# Changing a minibinder against phosphoribosylglycinamide formyltransferase

The target is phosphoribosylglycinamide formyltransferase from Bacillota.

Target sequence: MSRVKIAVLISGSGSNLQALMDSIKLGEIDGDIKLVISNKKGVYGLERAETNNIKTYVIDRETYAEQKQRDNLLLDLLESNKIDLVVLAGYLAMVPENVINRYRNKIINIHPSLIPSFSGKGFYGGNVHRAAVERGVKITGATVHFVNEETDGGPIILQEIVKVDVKDTAEDVQKKVLEVEHKILPYAVKLFIERRLRVVDNKVEILQ

Starting binder sequence: HFPPGMSPEEKEAVMKIRVQRKIDETGMELKFLRAQLADALAKPESYLDRASYIDRLQFEIRIATKRLRDAKAERARRQ

Folding the sequences together gives this model.
């Protein structure tokens, strides 16, 4: 009975990676983060992983100029480490088709809006929250979903709301949403490990 | 959150440790973000996704800067 082996993909500071590592340390999640992979060198998320004795790899365009080479290397790393679950934690590159096919319904992402609002092409980083504030929404939130070929289009696992004050800046909203992300992403990983996520017709039923 | 039975004095000591850790971690985050921004600014204008990456880094730096300021203010209030 081996633990579920997790790879975490990052592009930046890795606060969601930290939240997941913390939940594992507290015994809330019975998983094993085997490696952390970044598409950018020198990001703080790599430091967080290394401080926690987790193996790190960088698959960046400067070292590996060809996209097919990067795609194949990513899949090779996942398979050679016998990864069961891929978690995107601020990963801002496209997940390649070979990985999606191999890990269908085994790739979890967190998006800082209530999908389908403020999601899809062009909605990443701070522009998600700037758009929400500019539109004047009263409720936003975060969505955890499985990844498929469509940007932000895979089956939704969890959503959690955040109330938006009329005086909130994009930075205020981002802070509120991040607190929710740090709760629901580890919980979705827990549900996956417990085999409580069933996908039927692009929808997720949470068992038990 | 605190274990049951923890005295007010013990709770305050834990909070001081947590605030200092937040300051240290946010300081490290800023160091890495600023290095990433400098590197991105040094790239040619034709580098793929340069403008969006710079915008993301600047946004994250503003947030982390505010978070550090707020944490230092909290530390000062607990002195």

Every structure and binding effect described here is predicted by computer rather than measured.

## Methionine 28 to isoleucine

The first mutant changes methionine 28 to isoleucine in the binder's first helix, and predicted affinity rises. Both side chains rest against the target's Tyr44, so the contacts alone do not explain the gain. The stiffer, branched isoleucine may give up less freedom when it settles against the ring. This mutant becomes the working design.

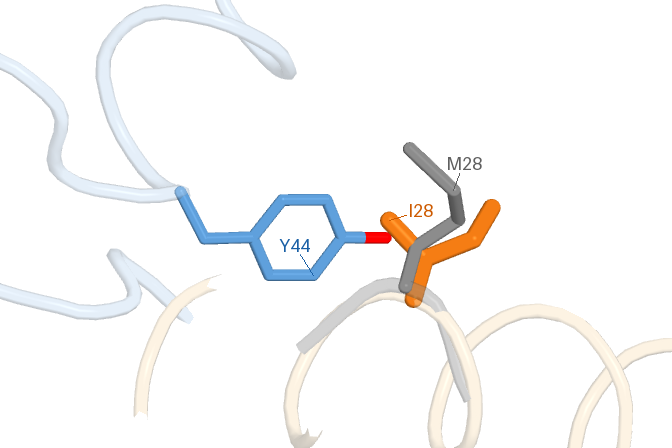
Methionine 28 to isoleucine beside the target's Tyr44, with the old side chain in gray, the new one in orange and target residues in blue. Dashes in these pictures mark polar contacts in a single prediction; the description keeps to bonds found in a majority of the models.

## Phenylalanine 32 to tryptophan

Changing the binder's phenylalanine 32 to tryptophan has a strongly negative predicted effect. From the first helix, phenylalanine lies against the target's Gly42, Val43, Tyr44 and Glu47. With tryptophan, the binder cannot be placed reliably on the target, perhaps because the larger ring does not match this patch. Phe32 stays.

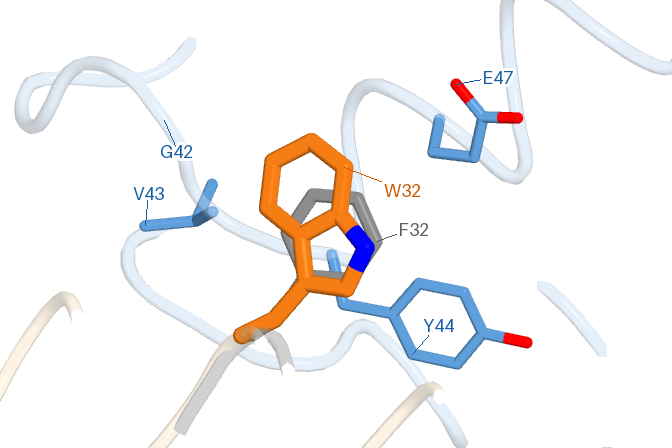
Phenylalanine 32 to tryptophan, with the target's Gly42, Val43, Tyr44 and Glu47.

## Glutamate 60 to serine

In the binder's second helix, glutamate 60 to serine makes predicted affinity fall. Glutamate only grazes the target's Ser13, and serine makes no lasting contact. Elsewhere, the binder's Gln36 loses its hydrogen bond to the backbone of target Gly42. The longer, acidic side chain may help seat the binder, though so light a contact explains little. Glu60 is kept.

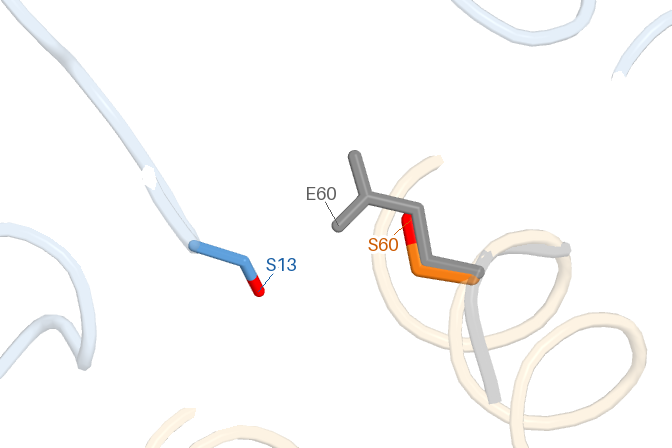
Glutamate 60 to serine, near the target's Ser13.

## Isoleucine 63 to glycine

The predicted effect of isoleucine 63 to glycine, also in the second helix, is positive. Isoleucine presses against the target's Glu171 and Gln174, which glycine hardly reaches. New contacts appear elsewhere: binder Arg21 and Glu25 form salt bridges with target Asp22 and Arg48, respectively, and binder Glu60 hydrogen-bonds to target Gln174. Meanwhile, the binder's Gln36 lets go of target Gly42 and Val43.

Glycine usually destabilizes a helix, but removing bulk here may let the binder settle where its charged side chains find partners. Gly63 joins Ile28 in the working design.

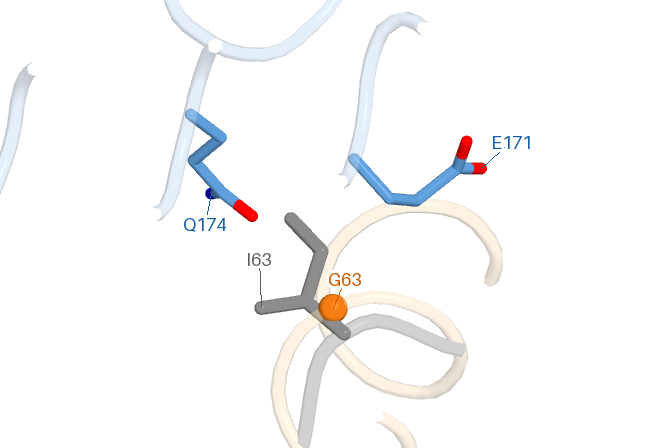
Isoleucine 63 to glycine, with the target's Glu171 and Gln174.

## Arginine 67 to tryptophan

Predicted affinity falls with arginine 67 to tryptophan, a turn further along the same helix. Arginine lies along the target's Lys175 and Leu178, and tryptophan keeps these contacts while adding Gln174. However, binder Glu60 loses its hydrogen bond to that glutamine, binder Arg62 and Lys66 stop packing against target Glu171, and binder Lys22 comes near the similarly charged target Lys175. The bulky ring seems to gain contact at its neighbors' expense, and the change is dropped.

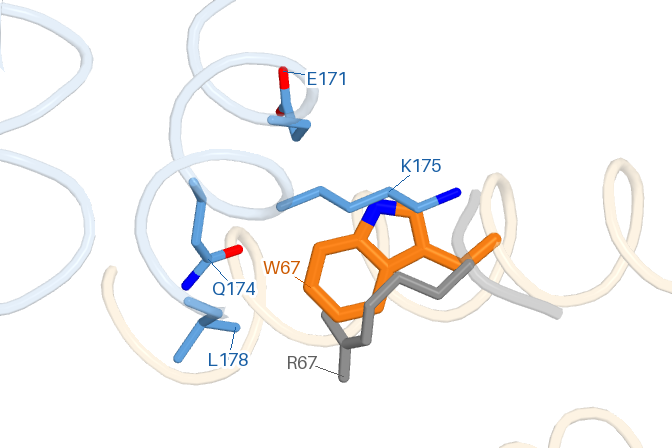
Arginine 67 to tryptophan, with the target's Glu171, Gln174, Lys175 and Leu178.

## Arginine 67 to tyrosine

Arginine 67 to tyrosine has a negative predicted effect too. Tyrosine touches the target's Lys175 but not Leu178. Although binder Gln36 regains its hydrogen bond to target Gly42, binder Glu25 loses its salt bridge to target Arg48, and binder Lys66 no longer packs against target Glu171 and Asp172. Both aromatic mutants suggest that a flexible chain fits here more easily than a rigid ring. Arg67 remains.

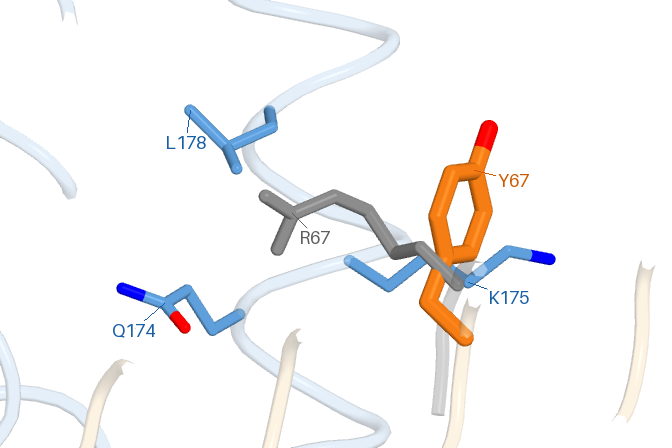
Arginine 67 to tyrosine, with the target's Gln174, Lys175 and Leu178.

## Glutamine 36 to aspartate

Back in the first helix, this mutant changes glutamine 36 to aspartate, and predicted affinity falls. Glutamine hydrogen-bonds to the backbone of the target's Lys41, whereas aspartate merely brushes Lys41, Gly42 and Val43. Aspartate is shorter and has no amide to donate a hydrogen bond, and either difference could account for the loss. The working design keeps Gln36.

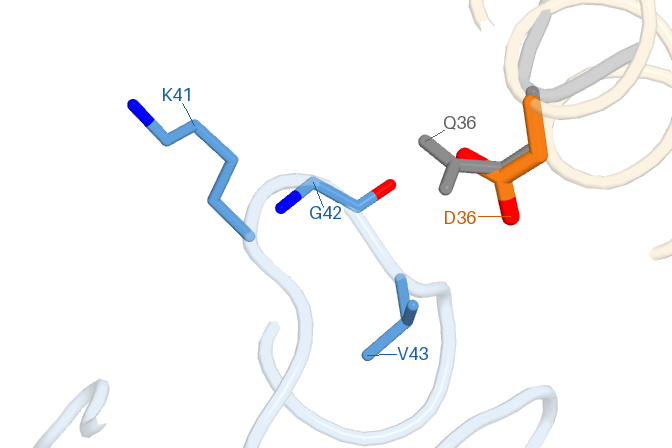
Glutamine 36 to aspartate, beside the target's Lys41, Gly42 and Val43.

## Glutamate 29 to tryptophan

With glutamate 29 to tryptophan, predicted affinity falls sharply. This first-helix glutamate hydrogen-bonds to the target's Ser13 and fits against both Ser13 and Tyr44. The mutant has no dependable bound structure, plausibly because the large ring lacks room and cannot accept a hydrogen bond as glutamate does. Glu29 stays.

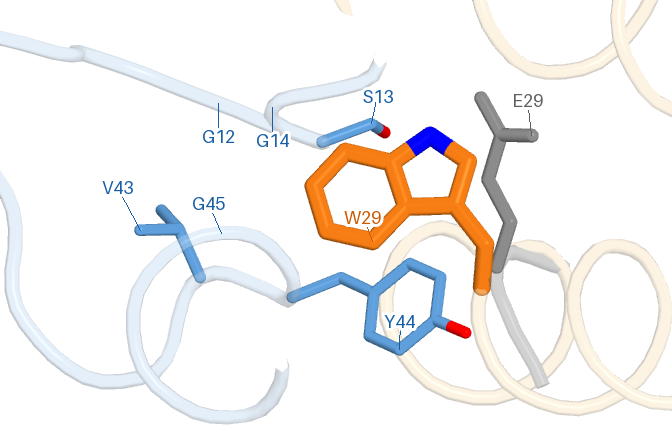
Glutamate 29 to tryptophan, overlaid on the earlier design's pose, with the target's Gly12, Ser13, Gly14, Val43, Tyr44 and Gly45.

## Phenylalanine 32 to isoleucine

The predicted effect of phenylalanine 32 to isoleucine is strongly negative. The phenyl ring covers the target's Gly42, Val43, Tyr44 and Glu47, and without it the binder's position becomes uncertain. Hydrophobic character alone appears insufficient, since isoleucine supplies that but has no broad, flat face. The change is set aside.

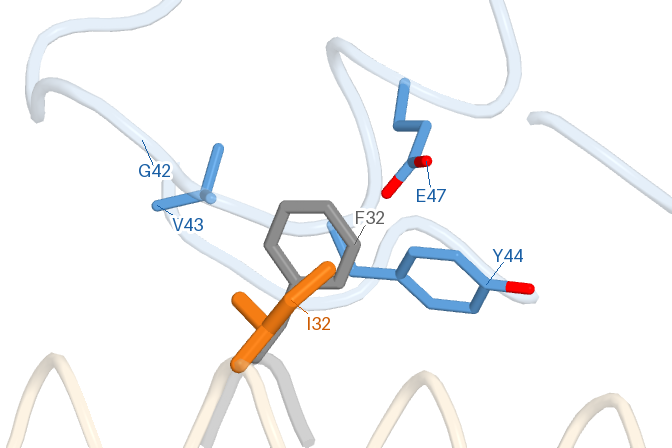
Phenylalanine 32 to isoleucine, with the target's Gly42, Val43, Tyr44 and Glu47.

## Glutamate 60 to arginine

Changing the binder's glutamate 60 to arginine brings a steep fall in predicted affinity. In the working design, glutamate hydrogen-bonds to the target's Gln174, while the mutant yields no convincing complex. Arginine reverses the charge and adds length. Together with the serine result, this suggests that the site prefers a medium-length acidic group, and Glu60 is retained.

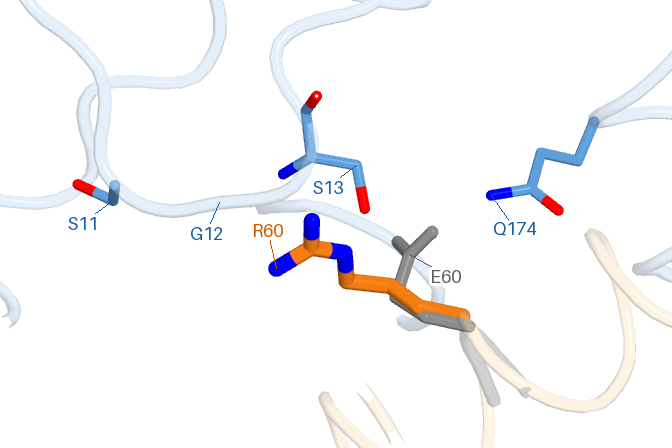
Glutamate 60 to arginine, overlaid on the earlier design's pose, with the target's Ser11, Gly12, Ser13 and Gln174.

## Arginine 62 to valine

Arginine 62 to valine, in the second helix, has a negative predicted effect. Arginine forms a salt bridge with the target's Glu171 but also sits near the target's positively charged Arg130. Valine removes both the attraction and the repulsion while still touching Glu171, and binder Lys66 loses its packing on that glutamate. The salt bridge seems to be worth more than the repulsion costs. Arg62 stays.

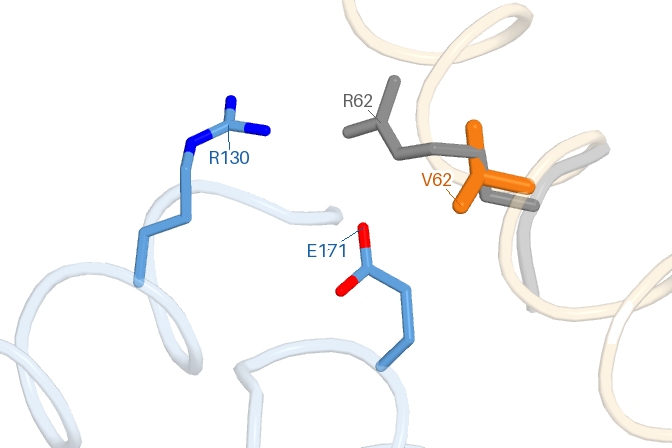
Arginine 62 to valine, with the target's Arg130 and Glu171.

## Phenylalanine 32 to histidine

This mutant changes phenylalanine 32 to histidine, and predicted affinity falls a long way. Histidine still meets the target's Val43 and Tyr44 and hydrogen-bonds to Glu47, but loses touch with Gly42. Binder Gln36 regains its bond to that glycine's backbone. Further off, binder Arg21 loses its salt bridge with target Asp22, and binder Lys66 stops packing against target Glu171 and Asp172. The new hydrogen bonds apparently cannot make up for a smaller, more polar ring, so Phe32 is kept.

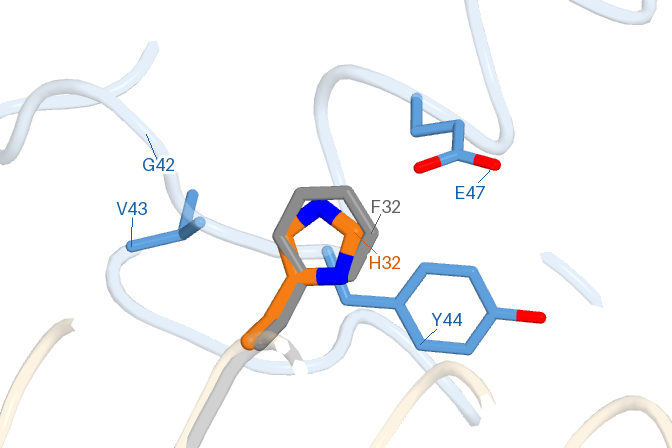
Phenylalanine 32 to histidine, with the target's Gly42, Val43, Tyr44 and Glu47.

## Lysine 66 to leucine

When the second helix changes from lysine 66 to leucine, predicted affinity rises. Lysine lies against the target's Glu171 and Asp172 and forms a salt bridge with Asp172. Leucine keeps the packing and gives up the bridge, so the contacts offer no clear reason for the gain. An exposed salt bridge may be worth little here, while leucine favors a helix and could pack more steadily. Leu66 enters the working design alongside Ile28 and Gly63.

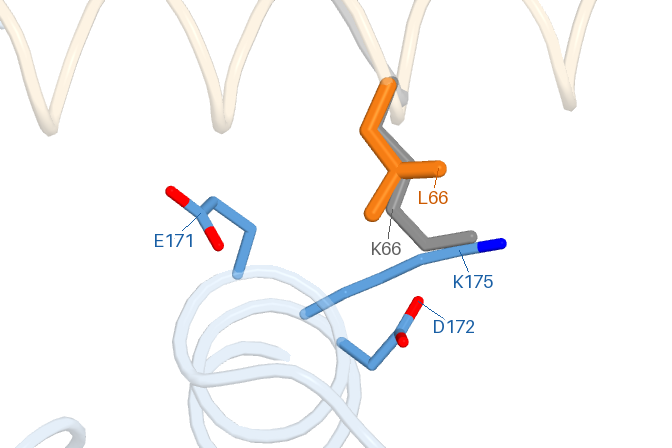
Lysine 66 to leucine, with the target's Glu171, Asp172 and Lys175.

## Glutamate 29 to tryptophan, with Leu66 in place

On the updated working design, glutamate 29 to tryptophan again has a strongly negative predicted effect. Glutamate holds the target's Ser13 and Tyr44 as before, and tryptophan leaves no trustworthy binding arrangement. Leucine on the other helix evidently does not rescue this change, which is discarded.

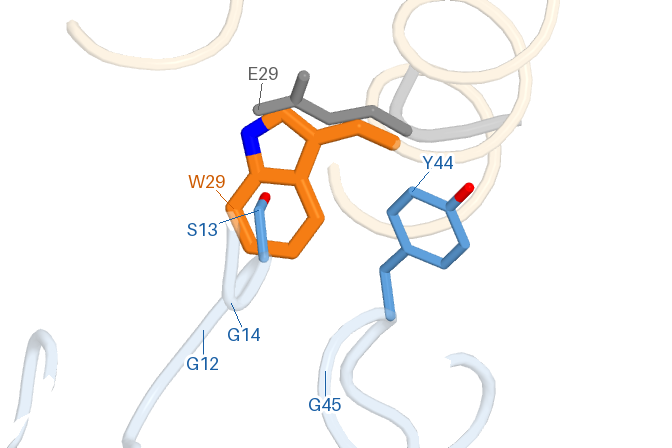
Glutamate 29 to tryptophan, overlaid on the earlier design's pose, with the target's Gly12, Ser13, Gly14, Tyr44 and Gly45.

## Glutamate 29 to asparagine

Changing glutamate 29 to asparagine makes predicted affinity fall. Asparagine preserves the hydrogen bond to the target's Ser13 and the contact with Tyr44, but no longer packs against the serine. Binder Arg21 and Glu25 lose their salt bridges, and binder Leu48 leaves target Arg61. Binder Phe59 gains contact with target His129, and binder Arg67 hydrogen-bonds to target Gln174. Glutamate's reach or charge may therefore help position the whole binder, and Glu29 remains.

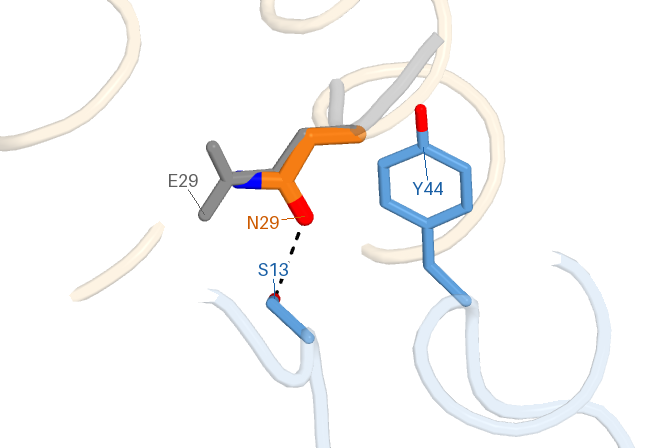
Glutamate 29 to asparagine, with the target's Ser13 and Tyr44.

## Valine 19 to leucine

Valine 19 to leucine leaves predicted affinity essentially unchanged. Neither side chain makes sustained contact with the target from this part of the first helix, which probably explains the indifference. The working design keeps Val19.

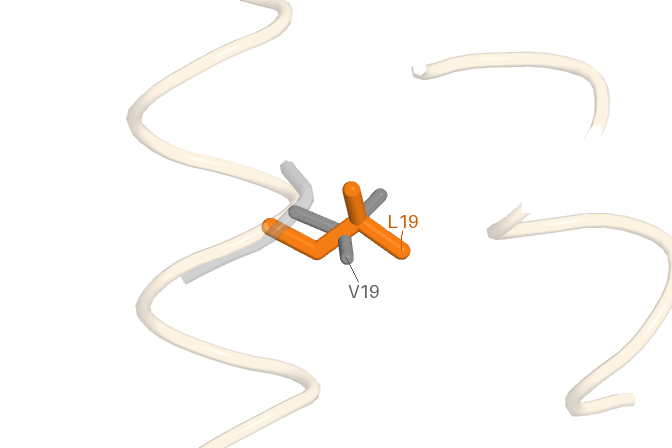
Valine 19 to leucine, with no target residue near enough to show.

## Phenylalanine 32 to valine

For phenylalanine 32 to valine, the predicted effect is large and negative. No reliable complex emerges, probably because valine is too small to span the target's Gly42, Val43, Tyr44 and Glu47 as the ring does. Phe32 stays.

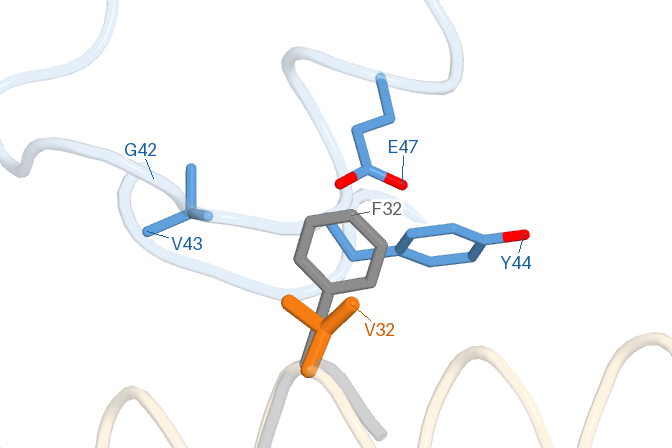
Phenylalanine 32 to valine, with the target's Gly42, Val43, Tyr44 and Glu47.

## Lysine 72 to leucine

Changing lysine 72 to leucine has a roughly neutral predicted effect. This is the same swap as at binder position 66, on the same helix, but here neither residue engages the target consistently. That hints that leucine's earlier benefit depends on its place at the interface. The change is not carried forward.

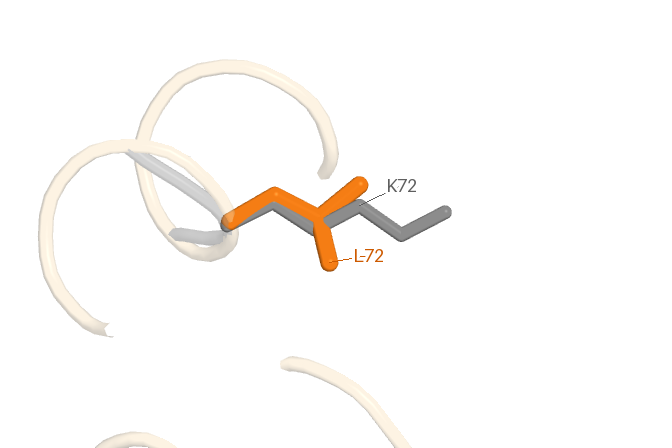
Lysine 72 to leucine, with no target residue close enough to appear.

## The resulting design

The best design overall combines methionine 28 to isoleucine, isoleucine 63 to glycine and lysine 66 to leucine. Its predicted affinity is far above that of the start, and its interface is modelled with confidence.

Final binder sequence: HFPPGMSPEEKEAVMKIRVQRKIDETGIELKFLRAQLADALAKPESYLDRASYIDRLQFEIRGATLRLRDAKAERARRQ

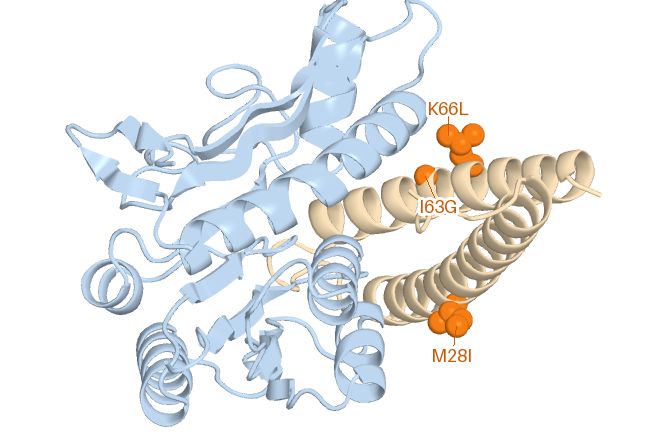
The whole final complex, with the target in pale blue, the binder in pale orange and the side chains that differ from the start as orange spheres.

## What this target wants from a binder

On the binder's first helix, the predictions favor a phenyl ring at position 32, lying across the target's Gly42, Val43, Tyr44 and Glu47. Larger, aliphatic and more polar replacements all fare far worse. Around it, they favor isoleucine over methionine at 28 against target Tyr44, glutamate at 29 for target Ser13, and glutamine at 36 for the backbone of target Lys41.

On the second helix, they favor glutamate at 60 for target Gln174, arginine at 62 for target Glu171, and glycine over isoleucine at 63. Leucine is preferred to lysine at 66, despite the acidic target surface there, and a flexible arginine suits 67.

The modelled interface also includes binder Phe59 against target Gly126, Ala170, Glu171 and Gln174. Salt bridges join binder Arg21, Glu25, Lys43, Asp49, Asp55 and Asp70 to target Asp22, Arg48, Glu62, Arg61, Arg130 and Lys175, respectively. No mutant tests these binder positions directly.

The predictions argue most strongly against replacing the binder's Phe32, placing tryptophan at 29 or placing arginine at 60. They also discourage aromatic rings at 67 and the shorter side chains tried at 29, 36, 60 and 62. They favor side chains that suit the interface as a whole, since a contact gained in one place can come with losses elsewhere.